Designing a minibinder against an Rrf2 family regulator

The target is an Rrf2 family transcriptional regulator from Candidatus Rokubacteria bacterium.

Target sequence: MRFFSQESFYGMAVMVALARHEPARPAGIEEIASAQDLPRSFVAKILQKLVRGGLVSSSRGRQRGYTLAVPAERITVRDILEVTEGADFFHRCMFRRRCGDEPTCFLHGIGAAIRTDLEARLKSLILADLARGEDLQGAVR

Starting binder sequence: SKEEIKEALEIVEEEIEEFEDMMEERIKKFKSPEIRRDASVFKAFPLILETLKKLRDYLKKLLEQ

Backbone model:
Amino acid sequence: MRFFSQESFYGMAVMVALARHEPARPAGIEEIASAQDLPRSFVAKILQKLVRGGLVSSSRGRQRGYTLAVPAERITVRDILEVTEGADFFHRCMFRRRCGDEPTCFLHGIGAAIRTDLEARLKSLILADLARGEDLQGAVR
Amino acid sequence: SKEEIKEALEIVEEEIEEFEDMMEERIKKFKSPEIRRDASVFKAFPLILETLKKLRDYLKKLLEQ
């Protein structure tokens, strides 16, 4: 079983696309898929998770489409991964072991420390900043 | 035990390889400057990869003892 899924990898790209459309009207699924060069069905699966997780809202009728449910300034990469990987992602065993069945596991402490550090670092990455490309400093390629 | 550390190292190395493959595939798809800026998710992805590599290096050190 993989530690990091394709849905998480591309879920961040979908969220960036939505952040760029937030001030406008809801984004259509074909629009998102085209902007990110992803299959429509794959984007639909990702959006379903994001809606269920409370990061994205879906609209029906004349203004059909998707918008951010929370301002991009308040969404972190950590939040996105929790939705796409599941609530246990930052507590899941990195070594494919049943940590609860082996309380004296030598690797448990190492894995826990790594996840804690990763979670803290991902909390510092704000979706709004990623959508603007501020980490590229505009002047750097 | 060393067997457990070796198994953990193999898992971590597999995750690193698969993650690098996904990053390379994404980079190849997005060659325009606008997409590169939009793909500032490269900040998050290098951070994750760095974390996995630190873990790999630590496990390798344990096997050398």

Every structure and outcome here comes from computation, with no affinity measured.

What happens when the binder takes Glu15 to Leu, Leu47 to Lys and Ile48 to Tyr? On the target, Glu15 pairs with Arg96 and hydrogen-bonds to Phe3's backbone, Leu47 meets Arg121, and Ile48 meets Phe4.

Prediction: The design ranks far worse than its parent, the starting binder. No reliable pose emerges, so lost polar bonds, charge repulsion and crowding are only possible explanations.

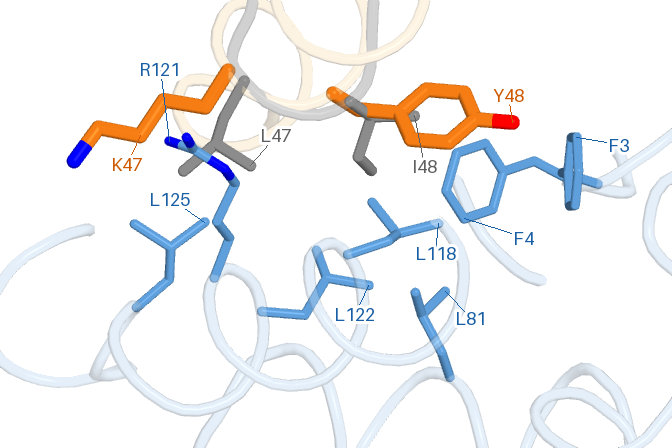
Binder edits Ile48 to Tyr and Leu47 to Lys near target Phe3, Phe4 and Arg121, with old side chains gray, new ones orange and target residues blue. Each close-up shows one of several predicted models, with close polar atoms joined by dashes; only those that persist from model to model count as bonds in the text.

How do Met22 to Tyr and Phe45 to Met fare? Met22, in the binder's first helix, touches target Gln6; Phe45, in the second, touches target Phe4, Phe9 and Met12.

Prediction: The ranking is about level, and the parent stays. Tyr22 adds target Phe9, while Met45 keeps only Phe9. A gain at one site may offset a loss at the other.

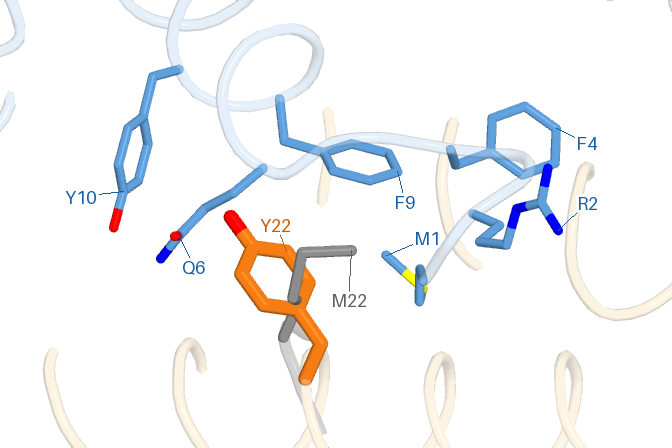
Met22 to Tyr, near target Gln6, Phe9 and Tyr10.

What about Glu18 to Phe, in the first helix, where the glutamate forms a salt bridge with target Arg2?

Prediction: Predicted affinity rises, and this design becomes the parent. Phe18 lies against target Arg2, Ser5 and Gln6. Covering this stretch with a broad ring seems worth more than the salt bridge.

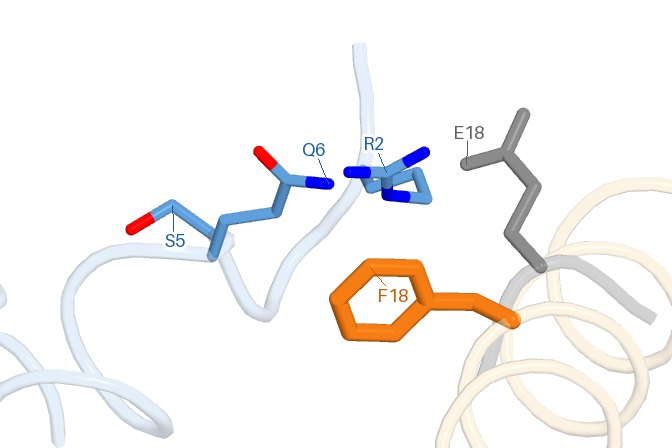
Glu18 to Phe, near target Arg2, Ser5 and Gln6.

How does the binder respond to Phe18 to Met, Lys43 to Ser and Tyr58 to Leu? Phe18 covers target Arg2, Ser5 and Gln6; in the second helix, Lys43 meets target Leu130 and Tyr58 meets target Ile110.

Prediction: It comes out behind in the prediction. Met18 shifts toward target Phe4 and Phe9, keeping Arg2, while Ser43 and Leu58 only graze the target. Looser packing may be responsible, though no edit is isolated.

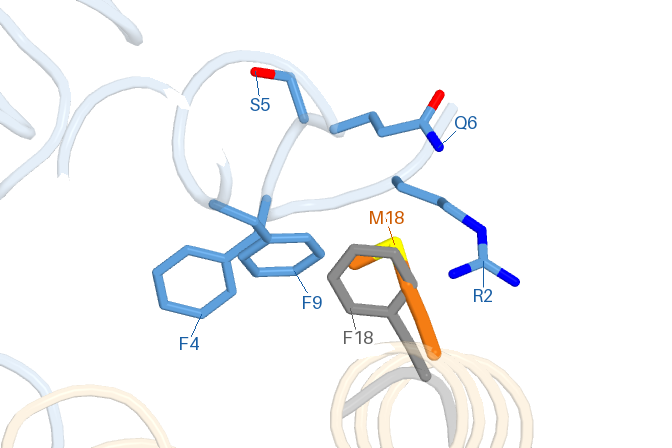
Phe18 to Met, near target Arg2, Phe4, Gln6 and Phe9.

What follows from Pro33 to Lys and Phe45 to Tyr? Pro33, in the binder's loop, has no consistent target contact, and Phe45 rests on target Phe9 and Met12.

Prediction: The pair outperforms in silico, and both edits carry forward. Tyr45 retains those contacts and adds a hydrogen bond to target Phe9's backbone. Lys33 finds no lasting partner, but nearby binder residues now reach target Gln36 and Asp37, so either edit could contribute.

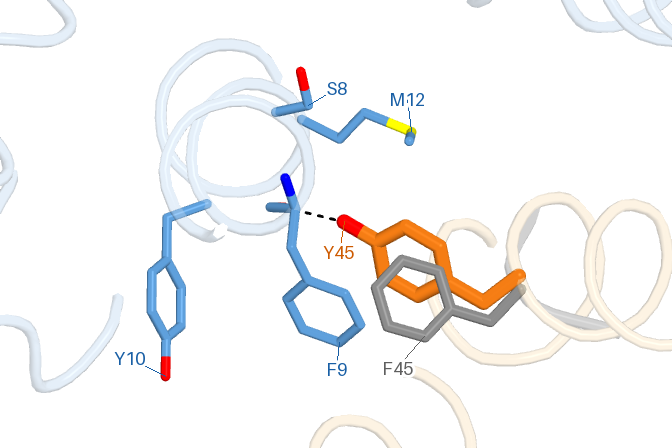
Phe45 to Tyr, near target Phe9 and Met12.

Where do Met22 to Ile and Glu34 to Arg leave the binder? Met22 now touches target Phe9 and Tyr10, and the loop's Glu34 sits near the like-charged target Asp37.

Prediction: The design ranks better and takes over as parent. Arg34 forms a salt bridge with target Asp37, and Ile22 keeps Phe9. Turning repulsion into attraction is a plausible reason, though the edits are not separated.

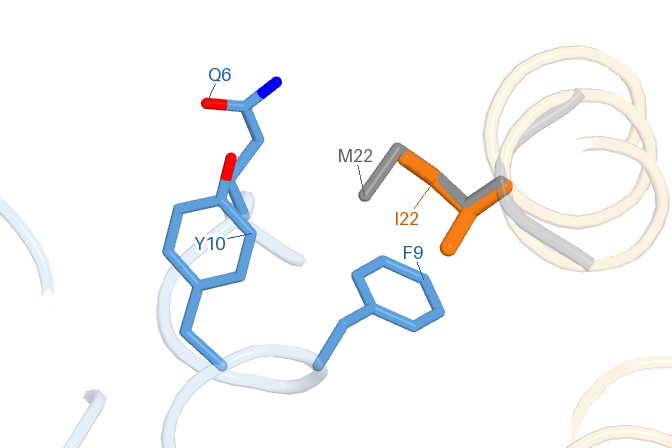
Met22 to Ile, near target Gln6, Phe9 and Tyr10.

What comes of Ile27 to Leu, Ser40 to Gly and Thr51 to Val? Ile27, in the first helix, touches target Val140. In the second, Ser40 meets target Met12, while Thr51 meets target Leu118 and hydrogen-bonds to Arg121.

Prediction: This combination underperforms in silico. Leu27 loses its hold, Gly40 merely brushes target Leu130, and Val51 lies against target Ile114 and Arg121. The lost contacts at 27 and 40, or glycine's tendency to loosen helices, could explain it.

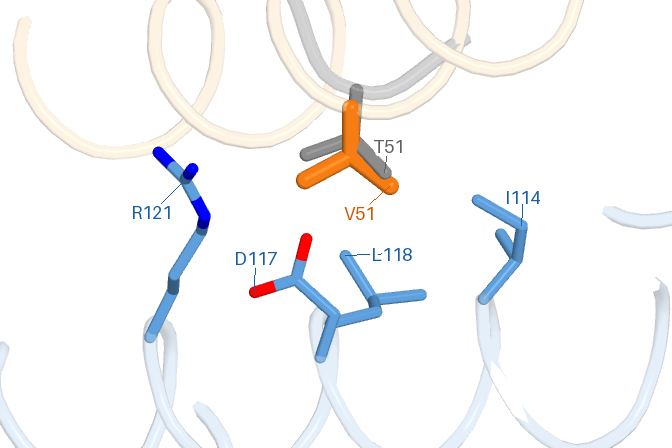
Thr51 to Val, near target Ile114, Leu118 and Arg121.

How do Arg37 to Asn, Tyr45 to Leu and Leu55 to Ile compare with the parent? The loop's Arg37 pairs with target Asp135 and bonds through its backbone to target Arg20. In the second helix, Tyr45 touches target Phe9 and Met12, and Leu55 touches target Phe95 and Ile114.

Prediction: Predicted affinity falls sharply. Asn37 still meets target Arg20 but loses both polar bonds, Leu45 loses Met12, and Ile55 adds Met94. The losses at 37 and 45 are the likelier causes.

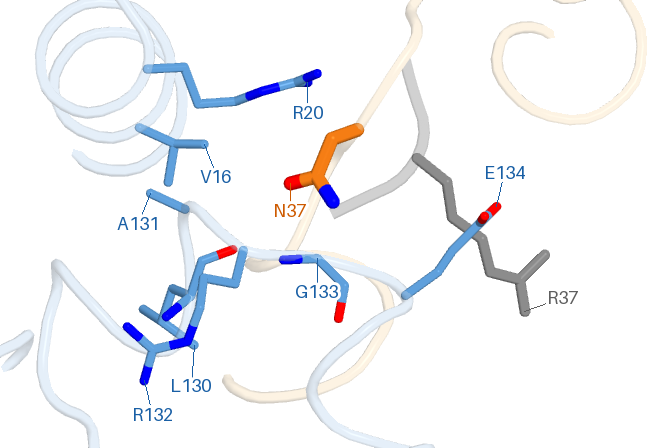
Arg37 to Asn, near target Val16, Arg20 and Leu130.

What is the effect of Arg34 to Tyr and Ile48 to Trp? Arg34 pairs with target Asp37, and Ile48 sits against target Phe4 and Leu122.

Prediction: The design ranks much worse. Tyr34 touches target Asp37 without a salt bridge, and Trp48 reaches target Phe3, Phe4, Met94 and Leu118. The pose shifts and binder Glu15 loses its bond to target Phe4's backbone, suggesting that the large ring displaces the binder.

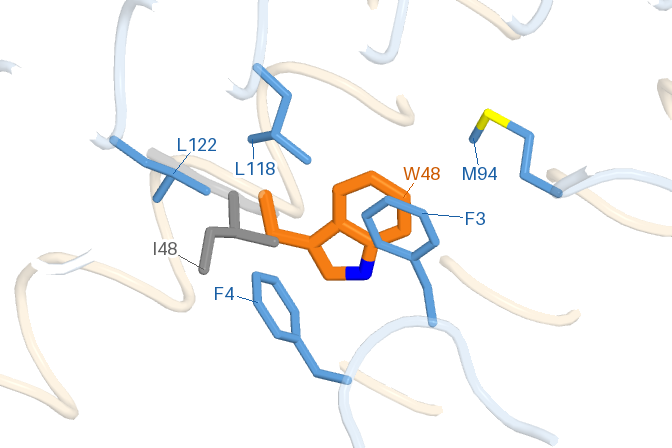
Ile48 to Trp, near target Phe3, Phe4, Met94 and Leu118.

And Phe18 to Gln with Leu59 to Met? Phe18 now spans target Arg2, Phe4, Ser5, Gln6 and Phe9, while Leu59, late in the second helix, skims target Phe95 and Leu107.

Prediction: The pair is computed to be unfavorable. Met59 settles against target Phe95, but Gln18 makes only faint contact with Gln6. Losing the ring's coverage probably outweighs any gain.

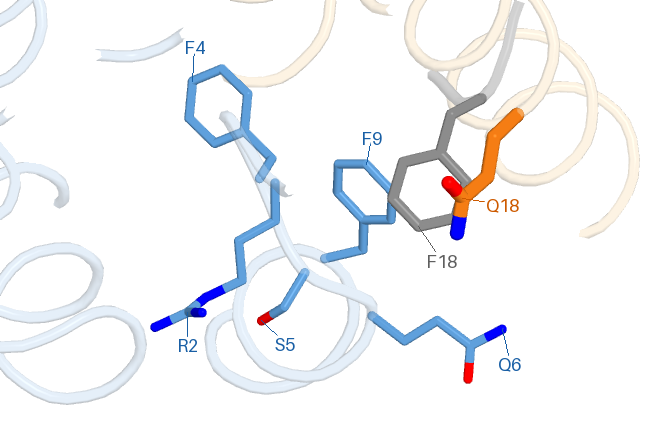
Phe18 to Gln, near target Arg2, Phe4, Gln6 and Phe9.

What does Pro46 to Arg do, at a second-helix position without regular target contact?

Prediction: The edit comes out behind in the prediction. Arg46 hardly reaches target Leu136, while binder Lys29 and Arg34 lose bonds to target Asp37. Proline may help shape the helix and preceding loop; local contacts do not explain the result.

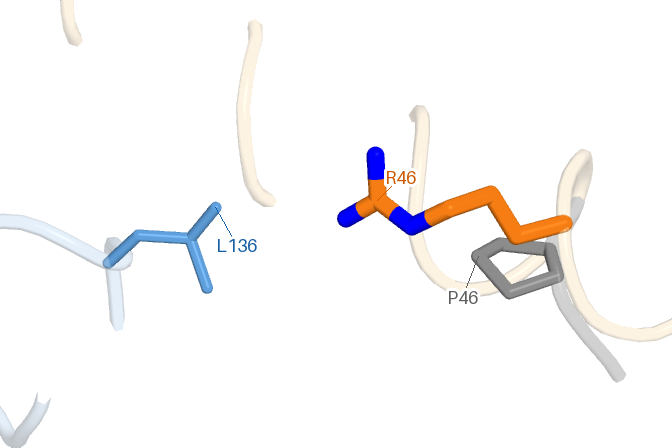
Pro46 to Arg, near target Leu136.

How does a design with Phe19 to Val, Asp38 to Asn and Thr51 to Val rank? The first helix's Phe19 touches target Phe4 and Phe9, the loop's Asp38 meets target Val16, and Thr51 contacts target Leu118 and Arg121.

Prediction: It comes out ahead in the prediction, and all three edits pass to the new parent. Val19 keeps target Phe9, Asn38 keeps Val16, and Val51 adds Ile114 while giving up the hydrogen bond to Arg121. Less polarity beside these hydrophobic residues may help, but Val51 also appears in an earlier, lower-ranked design and cannot take sole credit.

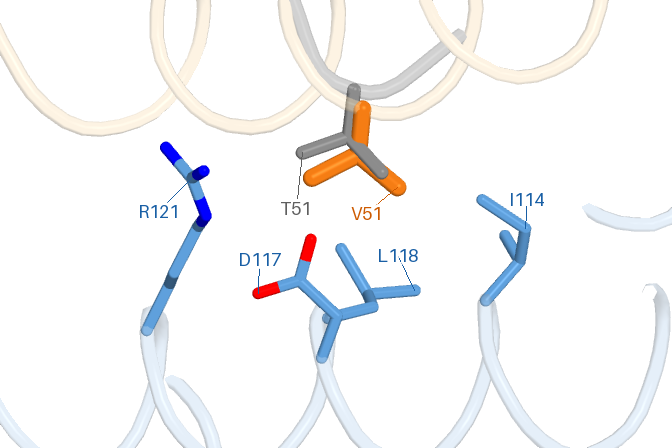
Thr51 to Val, near target Ile114, Asp117, Leu118 and Arg121.

What if Ala8 to Leu accompanies Leu52 to Gln? Ala8, in the first helix, faces target Phe95; Leu52, in the second, touches target Phe4.

Prediction: The design underperforms badly in silico. Leu8 still meets target Phe95, but binder Val12 loses it, and Gln52 scarcely reaches target Phe4. Crowding at 8 and a polar group in a hydrophobic patch at 52 are both plausible causes.

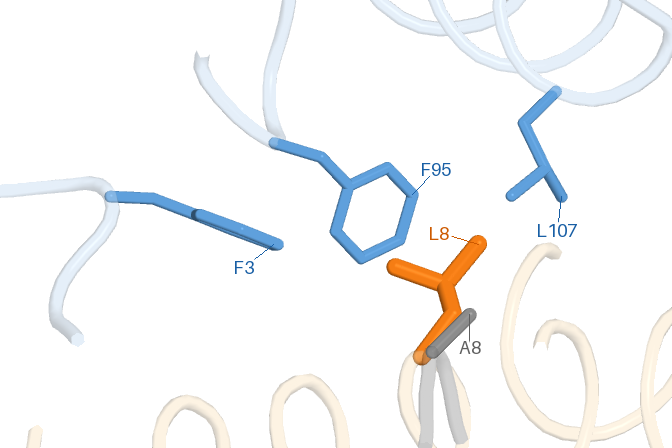
Ala8 to Leu, near target Phe3, Phe95 and Leu107.

What results from Glu15 to Asp and Phe18 to Glu? Glu15 hydrogen-bonds to the backbone of target Phe3 and Phe4, and Phe18 covers target Arg2, Phe4, Ser5 and Gln6.

Prediction: Predicted affinity drops steeply. Asp15 pairs with target Arg96 and Glu18 with target Arg2, but the backbone bonds disappear and the pose moves. Salt bridges apparently cannot replace glutamate's reach at 15 together with the ring at 18.

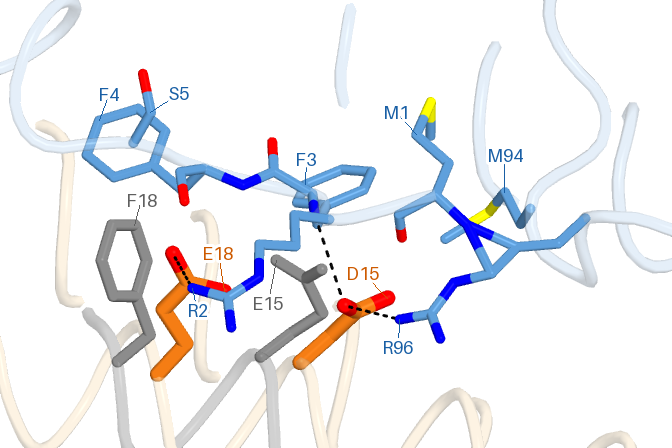
Glu15 to Asp and Phe18 to Glu, near target Arg2, Phe3, Phe4 and Arg96.

How does Val12 to Phe fare, where the first helix touches target Phe95?

Prediction: It ranks worse. Phe12 reaches target Met94 as well as Phe95, but binder Glu4 loses target Arg97 and binder Val51 loses target Ile114. The extra bulk may push neighboring contacts apart.

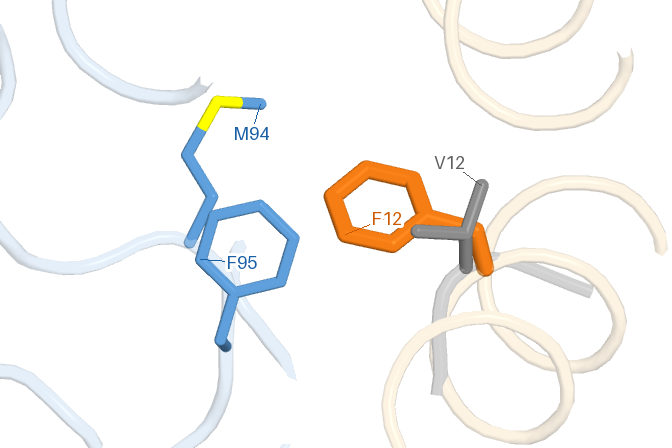
Val12 to Phe, near target Met94 and Phe95.

What about Glu15 to Met with Val19 to Phe? Glu15 bonds to the backbone of target Phe3 and Phe4, and Val19 touches target Phe9.

Prediction: The design comes out far behind in the prediction. Met15 lies against target Phe3, Phe4 and Met94 without those hydrogen bonds, and Phe19 meets Phe4 instead of Phe9. Earlier parents tolerate Phe19, so the lost bonds are the stronger suspect.

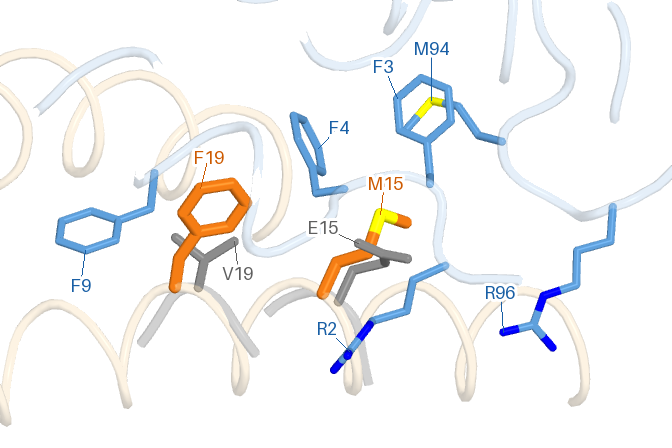
Glu15 to Met and Val19 to Phe, near target Phe3, Phe4, Phe9 and Met94.

Where do Glu4 to Ile, Glu15 to Gln and Tyr45 to Lys lead? Glu4, early in the first helix, pairs with target Arg97 and touches Phe106. Glu15 holds the backbone of target Phe3 and Phe4, and Tyr45 rests on target Phe9.

Prediction: The combination is computed to be strongly unfavorable. Ile4 meets target Arg97 and Leu107 without a salt bridge, Gln15 keeps only the bond to Phe4, and Lys45 just skims Phe9. Each gives something up, and their shares remain unclear.

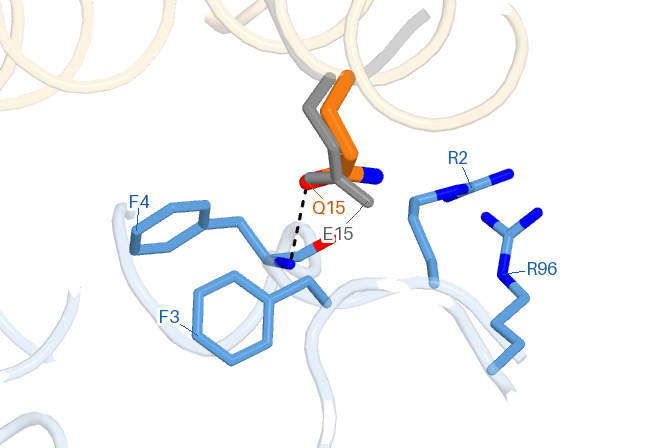
Glu15 to Gln, near target Arg2, Phe3 and Phe4.

How do Arg36 to Trp and Leu55 to Trp perform? The loop's Arg36 lies against the like-charged target Arg20, and Leu55 touches target Met94, Phe95, Ile110 and Ile114.

Prediction: Predicted affinity falls. Trp36 meets target Val140 instead. Trp55 adds target Ala113 and a hydrogen bond to Asp117 but leaves Met94 and Phe95, perhaps being too large for leucine's space. Binder Lys29 also loses target Asp37, so either edit may matter.

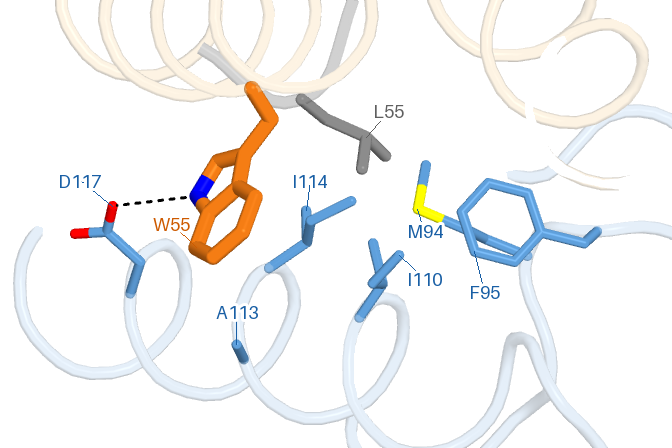
Leu55 to Trp, near target Met94, Phe95, Ile114 and Asp117.

What does Tyr58 to Ile change, where the second helix meets target Ile110?

Prediction: The ranking is essentially unchanged, and the parent stays. Ile58 keeps target Ile110, suggesting that this contact does not require an aromatic ring.

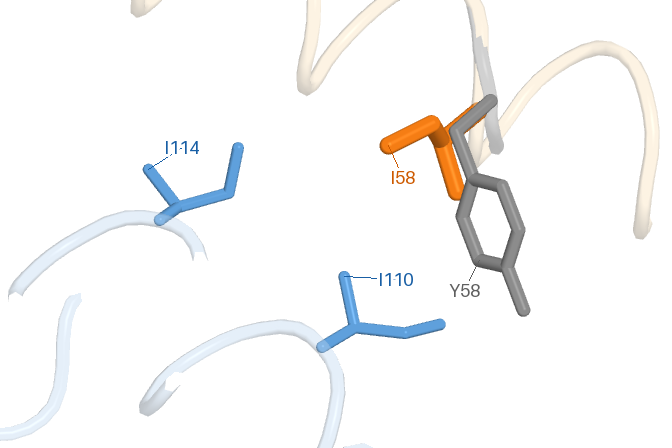
Tyr58 to Ile, near target Ile110 and Ile114.

The best design overall ranks far better than the start. It carries Glu18 to Phe, Phe19 to Val, Met22 to Ile, Pro33 to Lys, Glu34 to Arg, Asp38 to Asn, Phe45 to Tyr and Thr51 to Val.

Final binder sequence: SKEEIKEALEIVEEEIEFVEDIMEERIKKFKSKRIRRNASVFKAYPLILEVLKKLRDYLKKLLEQ

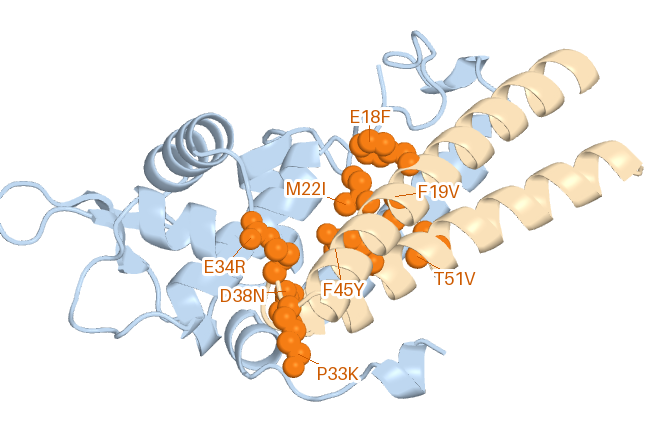
The final complex, with the target pale blue, the binder pale orange and side chains that differ from the start as orange spheres.

What does this target want from a binder? On the first helix, the predictions favor Glu15 bonded to the backbone of target Phe3 and Phe4, and a phenylalanine at 18 covering the stretch around target Arg2 and Gln6. Every design replacing Glu15 ranks far worse, though always alongside other edits. The predictions also favor compact residues at binder positions 8 and 12 beside target Phe95.

On the second helix, they favor an aromatic residue at 45 against target Phe9, and moderately sized hydrophobic residues at 48, 51, 52 and 55 against target Phe4, Met94, Phe95, Ile114 and Leu118. Position 58 accepts tyrosine or isoleucine. In and near the loop, they favor Lys29 and Arg34 facing target Asp37, with Arg37 retained.

The modelled results argue against bulky rings at binder positions 12, 48 and 55, polar replacements at 18 and 52, and exchanging Pro46 for arginine. Apart from Phe18, the cautions at 12 and 46 and the tolerance at 58, these preferences are inferred from combined edits or from contacts alone.